User: The target is a GntR family transcriptional regulator from Lachnospiraceae, possibly just one domain of it: MAVINYRDARPIYEQIADHYKQLILSGVMQEDEQMPSVRALAVELATNPNTIQKAYAELTREGFMYTVKGKGNFVAGNPNLMDRKKDELKNRLSEIRKEGAQLGIDMDALWAQTREDN
The starting binder is a nanobody, numbered sequentially along its chain: QVQLQESGGGLVQAGGSLRLSCAASGRDFFLLSMGWFRQAPGTEREFVAAIFTLSGNTYYADSVKGRFTISIDKAKNTVYLQMNSLKPEDTAVYYCAASYLLRVEKRAHYWGQGTQVTVSS

This is the structural model for those sequences.
């Protein structure tokens, strides 16, 4: 009765963490929503509590969750969302500029064309 | 993205039974709870019953304990509400809800469109 995808090569805690990250990034889960306790989620997913603890630790380290002592774990207000999107876009732009430069294209001129095509 | 589709509502005499169905389209093993709510005219939506989608554990509002049974068919991603010994005060629009958290009555992330249940005397 495994709910977790064992065909996926990633560790189980990473699959759990990635799923919640996606829900938070997409806006389905919102700031200050309370996460299930480690114990309750471990029971429901039929997995080791340490696996859930690792997933929550990763979410917290990356800024997706915060802990309130004595109260539990909560969804953070996506403080890194825009920064992560900007970094992803910067990387994609860097690869595009490298490709264009290798072909001898004036990438600044090309970029100006995209801004004027409104 | 999860969509919820209710069915099984209708008109029934007091003392009768109905079975509601809620099909969740998509496969998402992190939907941890699903449940039913109801709303009669002029009232706030109220919790009826919920089920933990993986363990099958259930819980109910006091007003329906012993009369209503929630169950799940995990293979079909479908939740059922068997409503027995229906009373006129059970008349309401019944909504299916689903959550990525354990307590759907505290936070539902998806809602169905609702199905009318009318219990006549």
């Amino acid at each position: 009765m495994a709910v977790i995808n064992y065909r996926d090569a990633r560790p189980i805690y990473e699959q759990i963490a990635d799923h919640y990250k996606q829900l938070i990034l997409s806006g389905v889960m919102q700031e200050d929503e309370q996460m299930p306790s480690v114990r309750a989620l471990a029971v429901e997913l039929a997995t080791n509590p340490n696996t859930i603890q690792k997933a929550y630790a990763e979410l917290t380290r990356e800024g997706f969750m915060y802990t309130v002592k004595g109260k539990g774990n909560f969804v953070a207000g996506n403080p890194n969302l825009m920064d992560r999107k900007k970094d992803e876009l910067k990387n994609r732009l860097s690869e595009i500029r490298k490709e264009g430069a290798q072909l001898g294209i004036d990438m600044d001129a090309l970029w100006a064309q995209t801004r004027e095509d409104n | 993205q999860v969509q919820l589709q209710e069915s099984g509502g209708g008109l029934v005499q007091a003392g009768g039974s109905l079975r509601l169905s809620c099909a969740a389209s998509g496969r998402d093993f992190f939907l941890l709870s699903m449940g039913w709510f109801r709303q009669a005219p002029g009232t706030e939506r109220e919790f009826v019953a919920a089920i933990f989608t993986l363990s099958g554990n259930t819980y109910y509002a006091d007003s329906v304990k012993g009369r209503f049974t929630i169950s799940i068919d995990k293979a079909k991603n479908t939740v059922y509400l068997q409503m027995n010994s229906l009373k006129p005060e059970d008349t309401a629009v019944y909504y299916c809800a689903a959550s990525y958290l354990l307590r759907v009555e505290k936070r539902a992330h998806y809602w169905g469109q609702g199905t009318q249940v009318t219990v006549s005397s």
Where do they meet?

Expert: The site spans the target's N-terminus, helical stretches at Q15 to L23 and A40 to L45, and loop residues including V28, M29, E33 and P36. The binder's CDR1 lies near target V3 and H19, CDR2 near E44, and CDR3 along L23 to A40. All structures and binding effects here come from computation, not measurement.

User: What does the first trial, F52->R/S55->R in CDR2, do?

Expert: It gives a better predicted binder and becomes the parent sequence. Binder R52 keeps phenylalanine's contact with target E44 and adds a salt bridge. R55 rests against target V43 and E44, losing serine's hydrogen bonds. Charge pairing plausibly contributes, though neither change is tested alone.

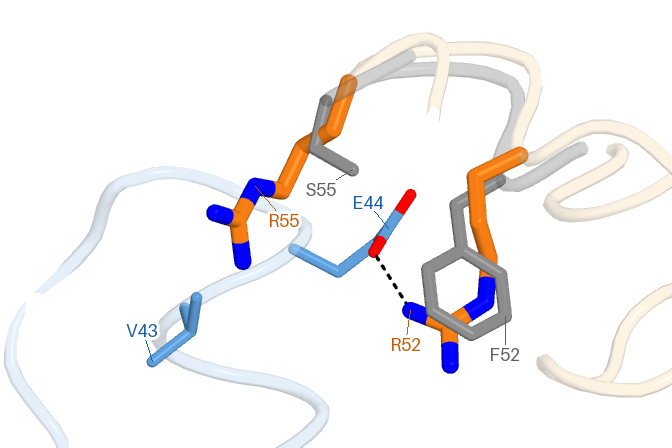
F52->R/S55->R beside target V43 and E44, with old side chains gray, new ones orange and target residues blue. These views use one predicted model apiece and draw its polar contacts as dashes; the text follows the consensus of the predictions, so the two can differ.

User: And F30->Y/L32->V in CDR1, with Y100->F in CDR3?

Expert: The variant is predicted to bind far worse, with no reliable placement on the target. In the parent sequence, F30 contacts target V3, H19, Y20 and L45, L32 grazes L41, and Y100 lies against H19, L23 and V28. Which change is responsible is unclear.

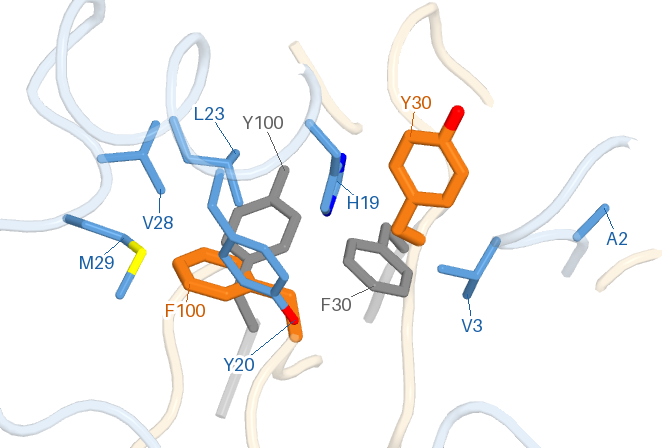
F30->Y/Y100->F near target H19, Y20, L23 and V28.

User: What about L31->I in CDR1 with L54->G/R55->S in CDR2?

Expert: The predicted effect is positive, and all three carry forward. Binder I31 trades contact with target M1 for a backbone hydrogen bond to A2. L54 only brushed the target, whereas G54's backbone and the restored S55 both hydrogen-bond to target E44. Small residues may let this loop approach the glutamate closely.

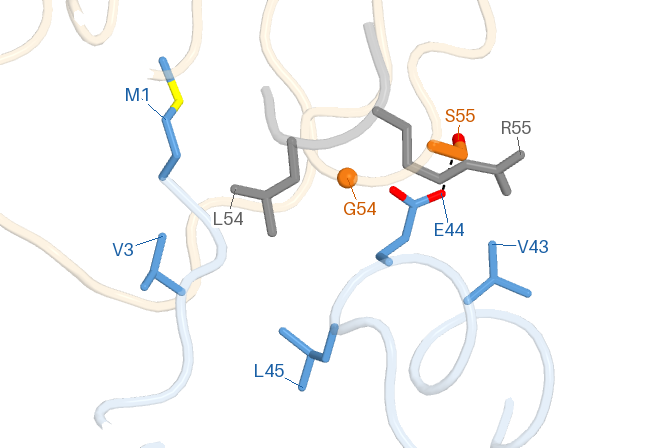
L54->G/R55->S beside target V43, E44 and L45.

User: How does L32->Y/G54->Y fare?

Expert: It is a much poorer predicted binder, and its position is uncertain. Binder L32 had nestled against target P36 and L41, and G54 had bonded to E44. Either spot may lack room for a ring.

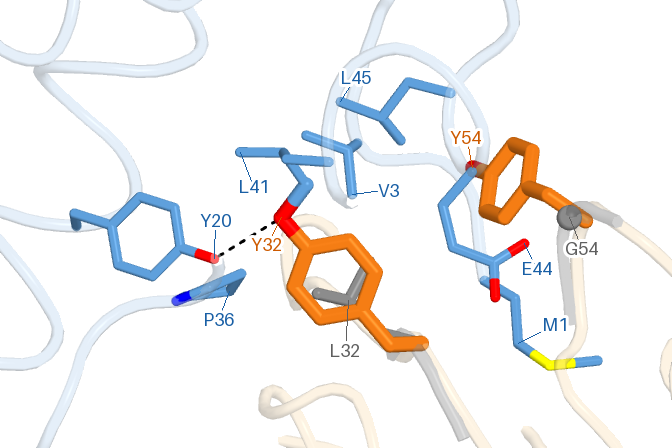
L32->Y/G54->Y near target P36, L41 and E44.

User: Take R52->H with L101->Y/H109->Y in CDR3.

Expert: That is expected to hurt. Binder H52 hydrogen-bonds to target E44, Y101 exchanges target P36 for M29 and a hydrogen bond to E33, and Y109 keeps histidine's contacts. Despite the added bonds, the parent sequence stays; losing arginine's charge is one possible reason.

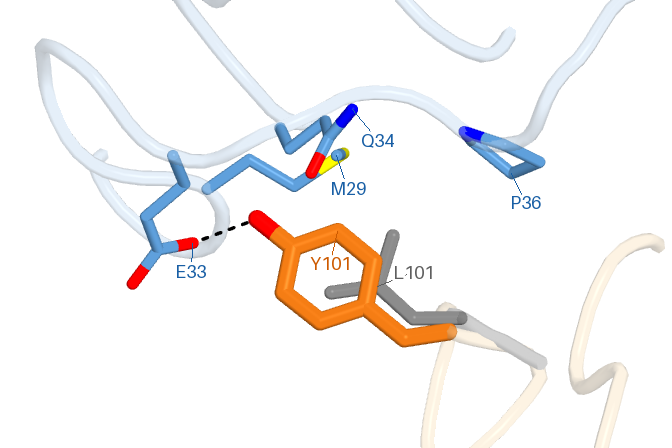
L101->Y near target M29, E33 and P36.

User: What happens with I31->V/L32->W?

Expert: The pair is computed to be strongly unfavorable, and no dependable complex emerges. Binder I31 had bonded to target A2 through its backbone, which valine could also do, so I suspect tryptophan's bulk beside target P36 and L41.

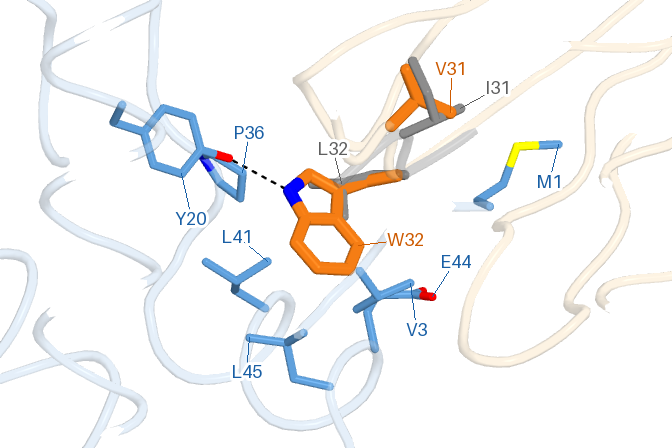
I31->V/L32->W near target M1, P36 and L41.

User: And L101->I/L102->Q?

Expert: The predicted effect is negative. The binder's leucines lay against target E33, P36 and A40, while their replacements only skim that surface. Polar glutamine may be a poor match for proline and alanine.

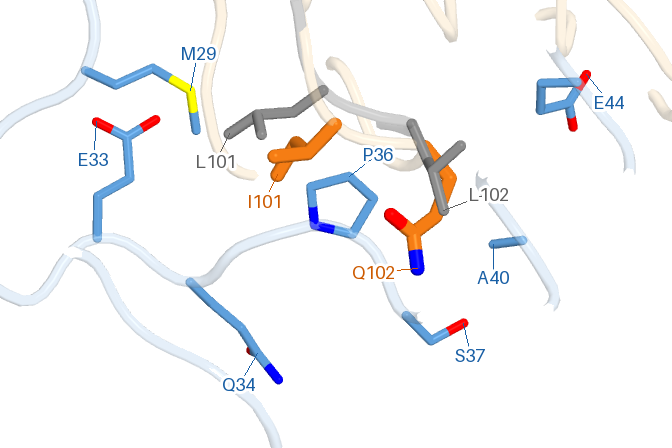
L101->I/L102->Q near target E33, P36 and A40.

User: What comes of F29->D/R52->F/G54->P?

Expert: It is predicted to bind much worse, and the binder shifts. D29 lacks F29's backbone bonds to target A2 and V3, F52 leaves E44, and P54 moves against V43. Binder positions 54 and 55 both stop hydrogen-bonding to target E44, perhaps because proline has no backbone NH and constrains the loop.

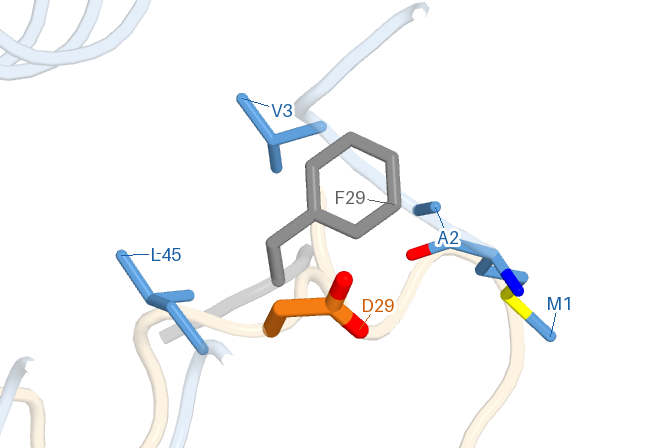
F29->D near target A2, V3 and L45, with the old binder laid onto the new pose.

User: How about R52->K/T53->W?

Expert: This is a poorer predicted binder. Binder K52 still touches target E44, and W53 touches M1 as threonine did. The contacts don't explain the drop.

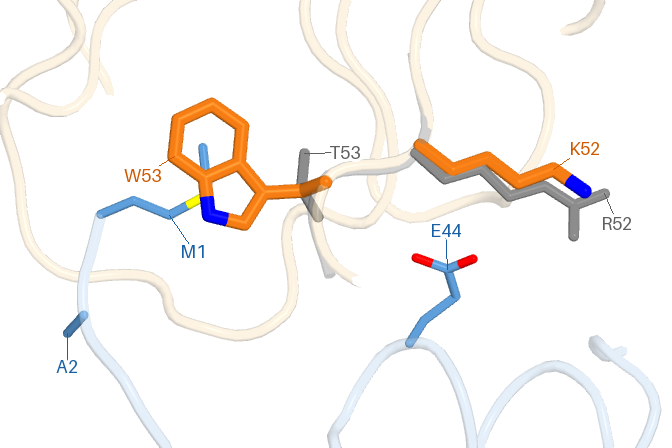
R52->K/T53->W near target M1 and E44.

User: And F29->S/F30->Y/T53->V?

Expert: Together they are expected to hurt. Binder S29 keeps a hydrogen bond to target A2 but loses the one to V3, Y30 keeps phenylalanine's neighbors I16, H19 and L45, and V53 lets go of M1. A weaker hold on the target's N-terminus may be the cost.

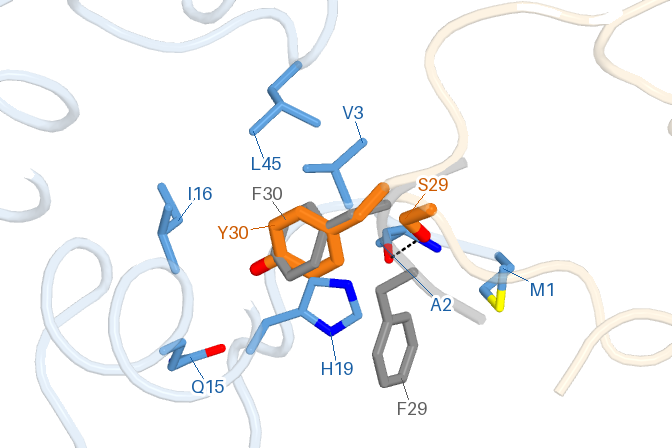
F29->S/F30->Y near target A2, V3, I16 and H19.

User: What does D28->Y/H109->Y do?

Expert: It is computed to be unfavorable. Binder Y28 touches target M1 but loses aspartate's backbone bond to it, and F29's bond to A2 goes too. Y109 adds target M29 to its V28 and E33 contacts, evidently without rescuing the pair.

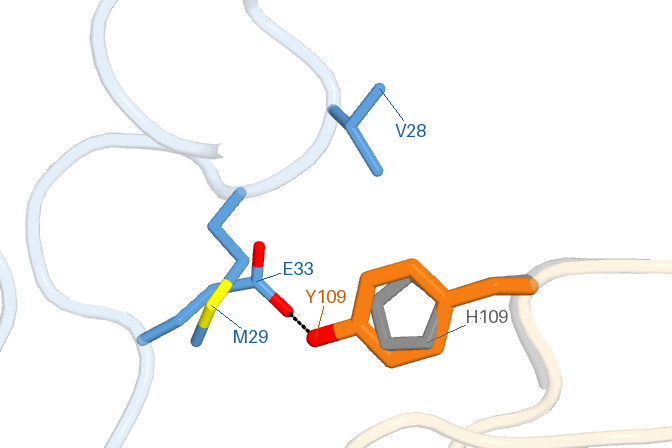
H109->Y beside target V28, M29 and E33.

User: And D28->T/L101->G?

Expert: This variant is predicted to bind better and is the new parent sequence. Binder T28 keeps the backbone bond to target M1, while G101 gives up leucine's contacts with E33 and P36. The contacts offer no explanation, but position 101 appears not to need a side chain.

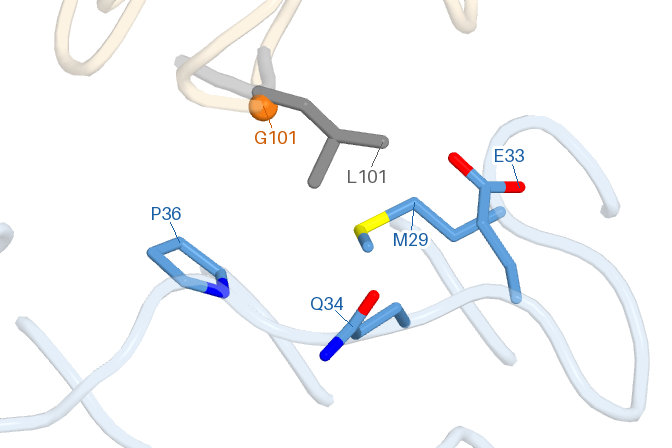
L101->G near target E33 and P36.

User: How does I31->L/G54->I turn out?

Expert: The predicted effect is strongly negative. Binder L31 touches target M1 instead of bonding to A2, and I54 presses on E44 without glycine's hydrogen bond. CDR1's backbone bonds to M1 also vanish. A branched residue at 54 may keep the loop from settling.

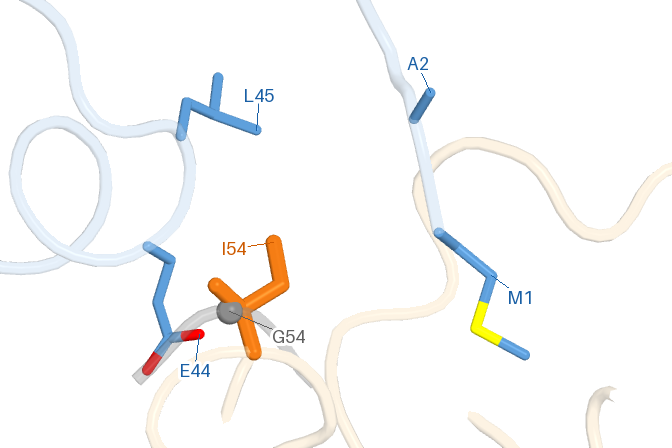
G54->I near target E44 and L45.

User: What about F30->L/L32->I?

Expert: These are expected to help, and both enter the parent sequence. Binder L30 keeps target H19 and L45, leaves M1, I4 and I16, and gains Y20. I32 adds target E44 to P36 and L41. Meanwhile binder F29 reaches Q15 and I16, and R27 hydrogen-bonds to H19. CDR1 loses backbone bonds to the N-terminus but seems to fit the helices better.

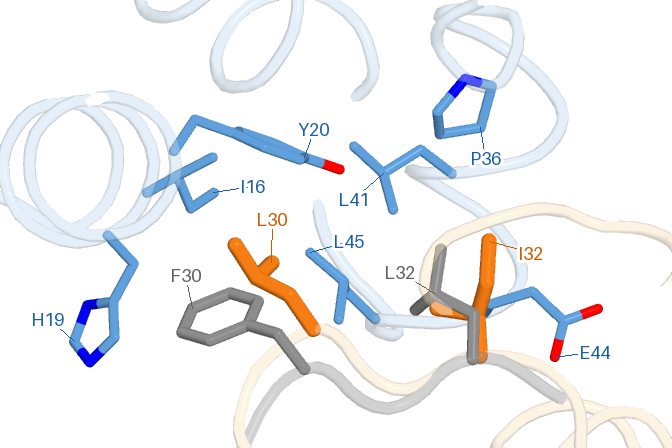
F30->L/L32->I among target H19, Y20, P36, L41 and L45.

User: And T53->L/Y100->R?

Expert: The result is a far poorer predicted binder that the prediction cannot place with confidence. Binder T53 had touched target M1, and Y100 had covered L23, V28 and M29. A charge on that hydrophobic patch is a plausible cause.

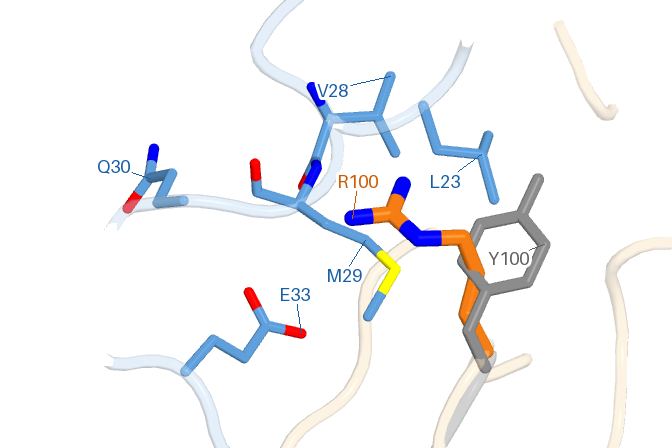
Y100->R near target L23, V28 and M29, with the variant laid onto the earlier design's pose.

User: What is the effect of F29->M/L102->M?

Expert: Predicted binding is essentially unchanged, and the parent sequence stays. The methionine at binder position 29 keeps target Q15, I16 and H19, swaps V3 for I4 and adds a backbone bond to H19. Binder M102 keeps P36 and A40. Both spots seem to accept another sizable nonpolar residue.

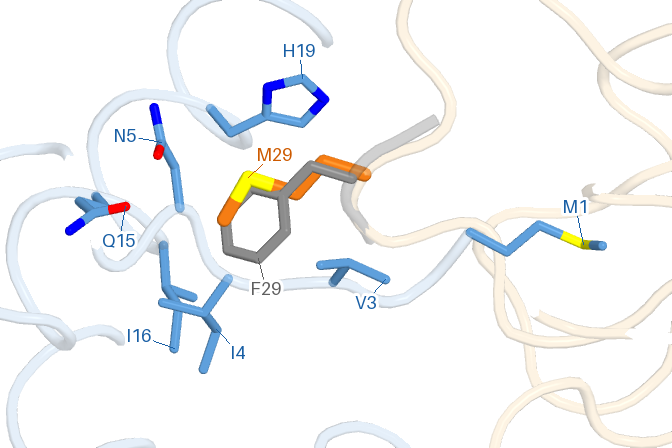
F29->M near target I4, Q15, I16 and H19.

User: And S55->P, with R107->M in CDR3?

Expert: They are computed to be highly unfavorable. Binder P55 touches target V43 and E44 without serine's hydrogen bonds. M107 hardly reaches target E33, losing arginine's salt bridge there and its bond to V28's backbone. Two polar anchors go at once, so their shares are unknown.

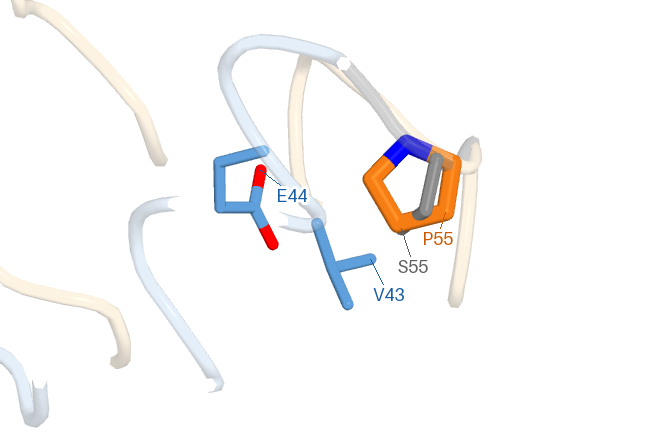
S55->P beside target V43 and E44.

User: How about R27->L/I31->F in CDR1?

Expert: It is predicted to bind worse. Binder R27 had hydrogen-bonded to target H19 and Q22, which leucine's side chain cannot do, and I31 had touched M1. Neither replacement stays in contact with the target.

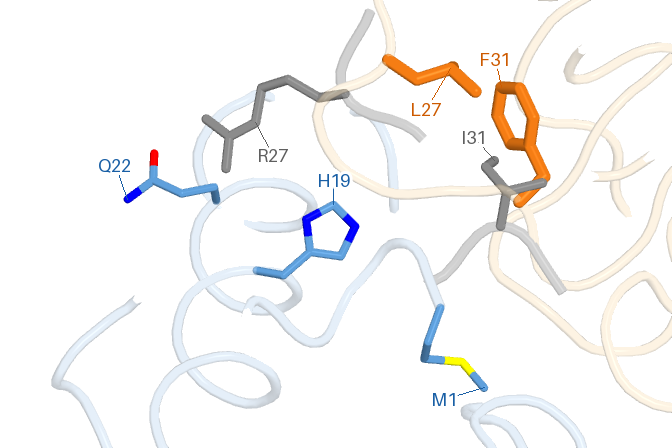
R27->L/I31->F near target M1, H19 and Q22.

User: And I32->L/R52->I?

Expert: The predicted effect is negative. Binder L32 keeps target P36 and L41 but loses E44, while I52 touches E44 with no salt bridge. Both changes plausibly loosen the hold on that glutamate.

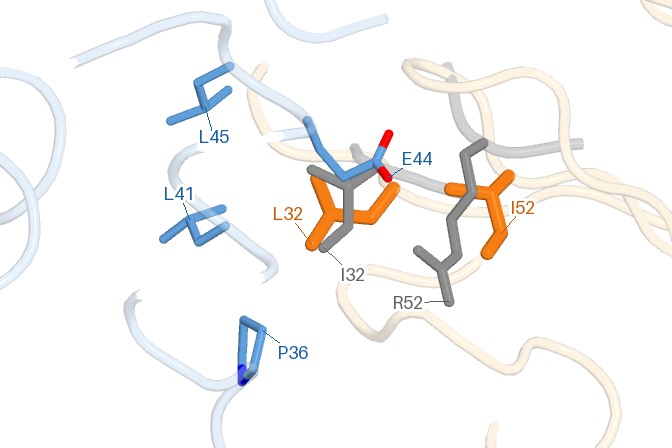
I32->L/R52->I near target P36, L41 and E44.

User: Which design is best overall?

Expert: The one carrying D28->T/F30->L/L31->I/L32->I/F52->R/L54->G/L101->G. It is a far better predicted binder than the start, with a confidently modelled interface: QVQLQESGGGLVQAGGSLRLSCAASGRTFLIISMGWFRQAPGTEREFVAAIRTGSGNTYYADSVKGRFTISIDKAKNTVYLQMNSLKPEDTAVYYCAASYGLRVEKRAHYWGQGTQVTVSS

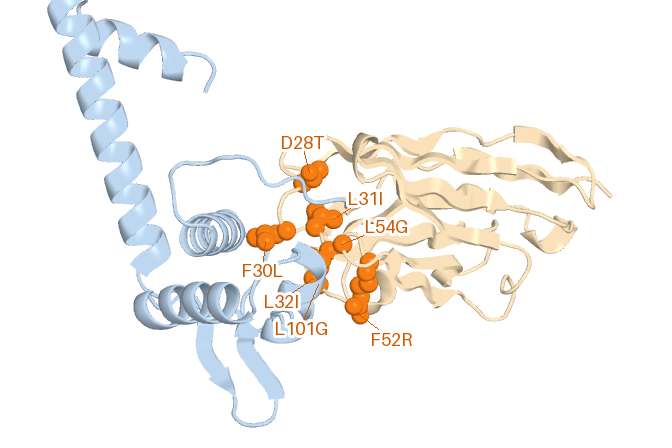
The final complex, with the target pale blue, the binder pale orange and side chains that differ from the start as orange spheres.

User: What does this target want from a binder?

Expert: The predictions favor polar anchors around nonpolar packing, though changes came in groups and single-position preferences are inferences. Target E44 is best met by binder R52's charge and hydrogen bonds from small G54 and S55. Target E33 pairs with binder R107 and H109, and target H19 and Q22 with binder R27.

Between these, the predictions favor phenylalanine or methionine at binder 29 against target I16 and H19, leucine at 30 against Y20 and L45, and isoleucine at 32 against P36 and L41. Binder Y100 covers target L23, V28 and M29, leucine or methionine at 102 covers P36 and A40, and 101 can be glycine.

They argue against large rings at binder 32, tyrosine or isoleucine at 54, proline at 54 or 55, a charge at 100, and replacing the arginines at 27, 52 and 107.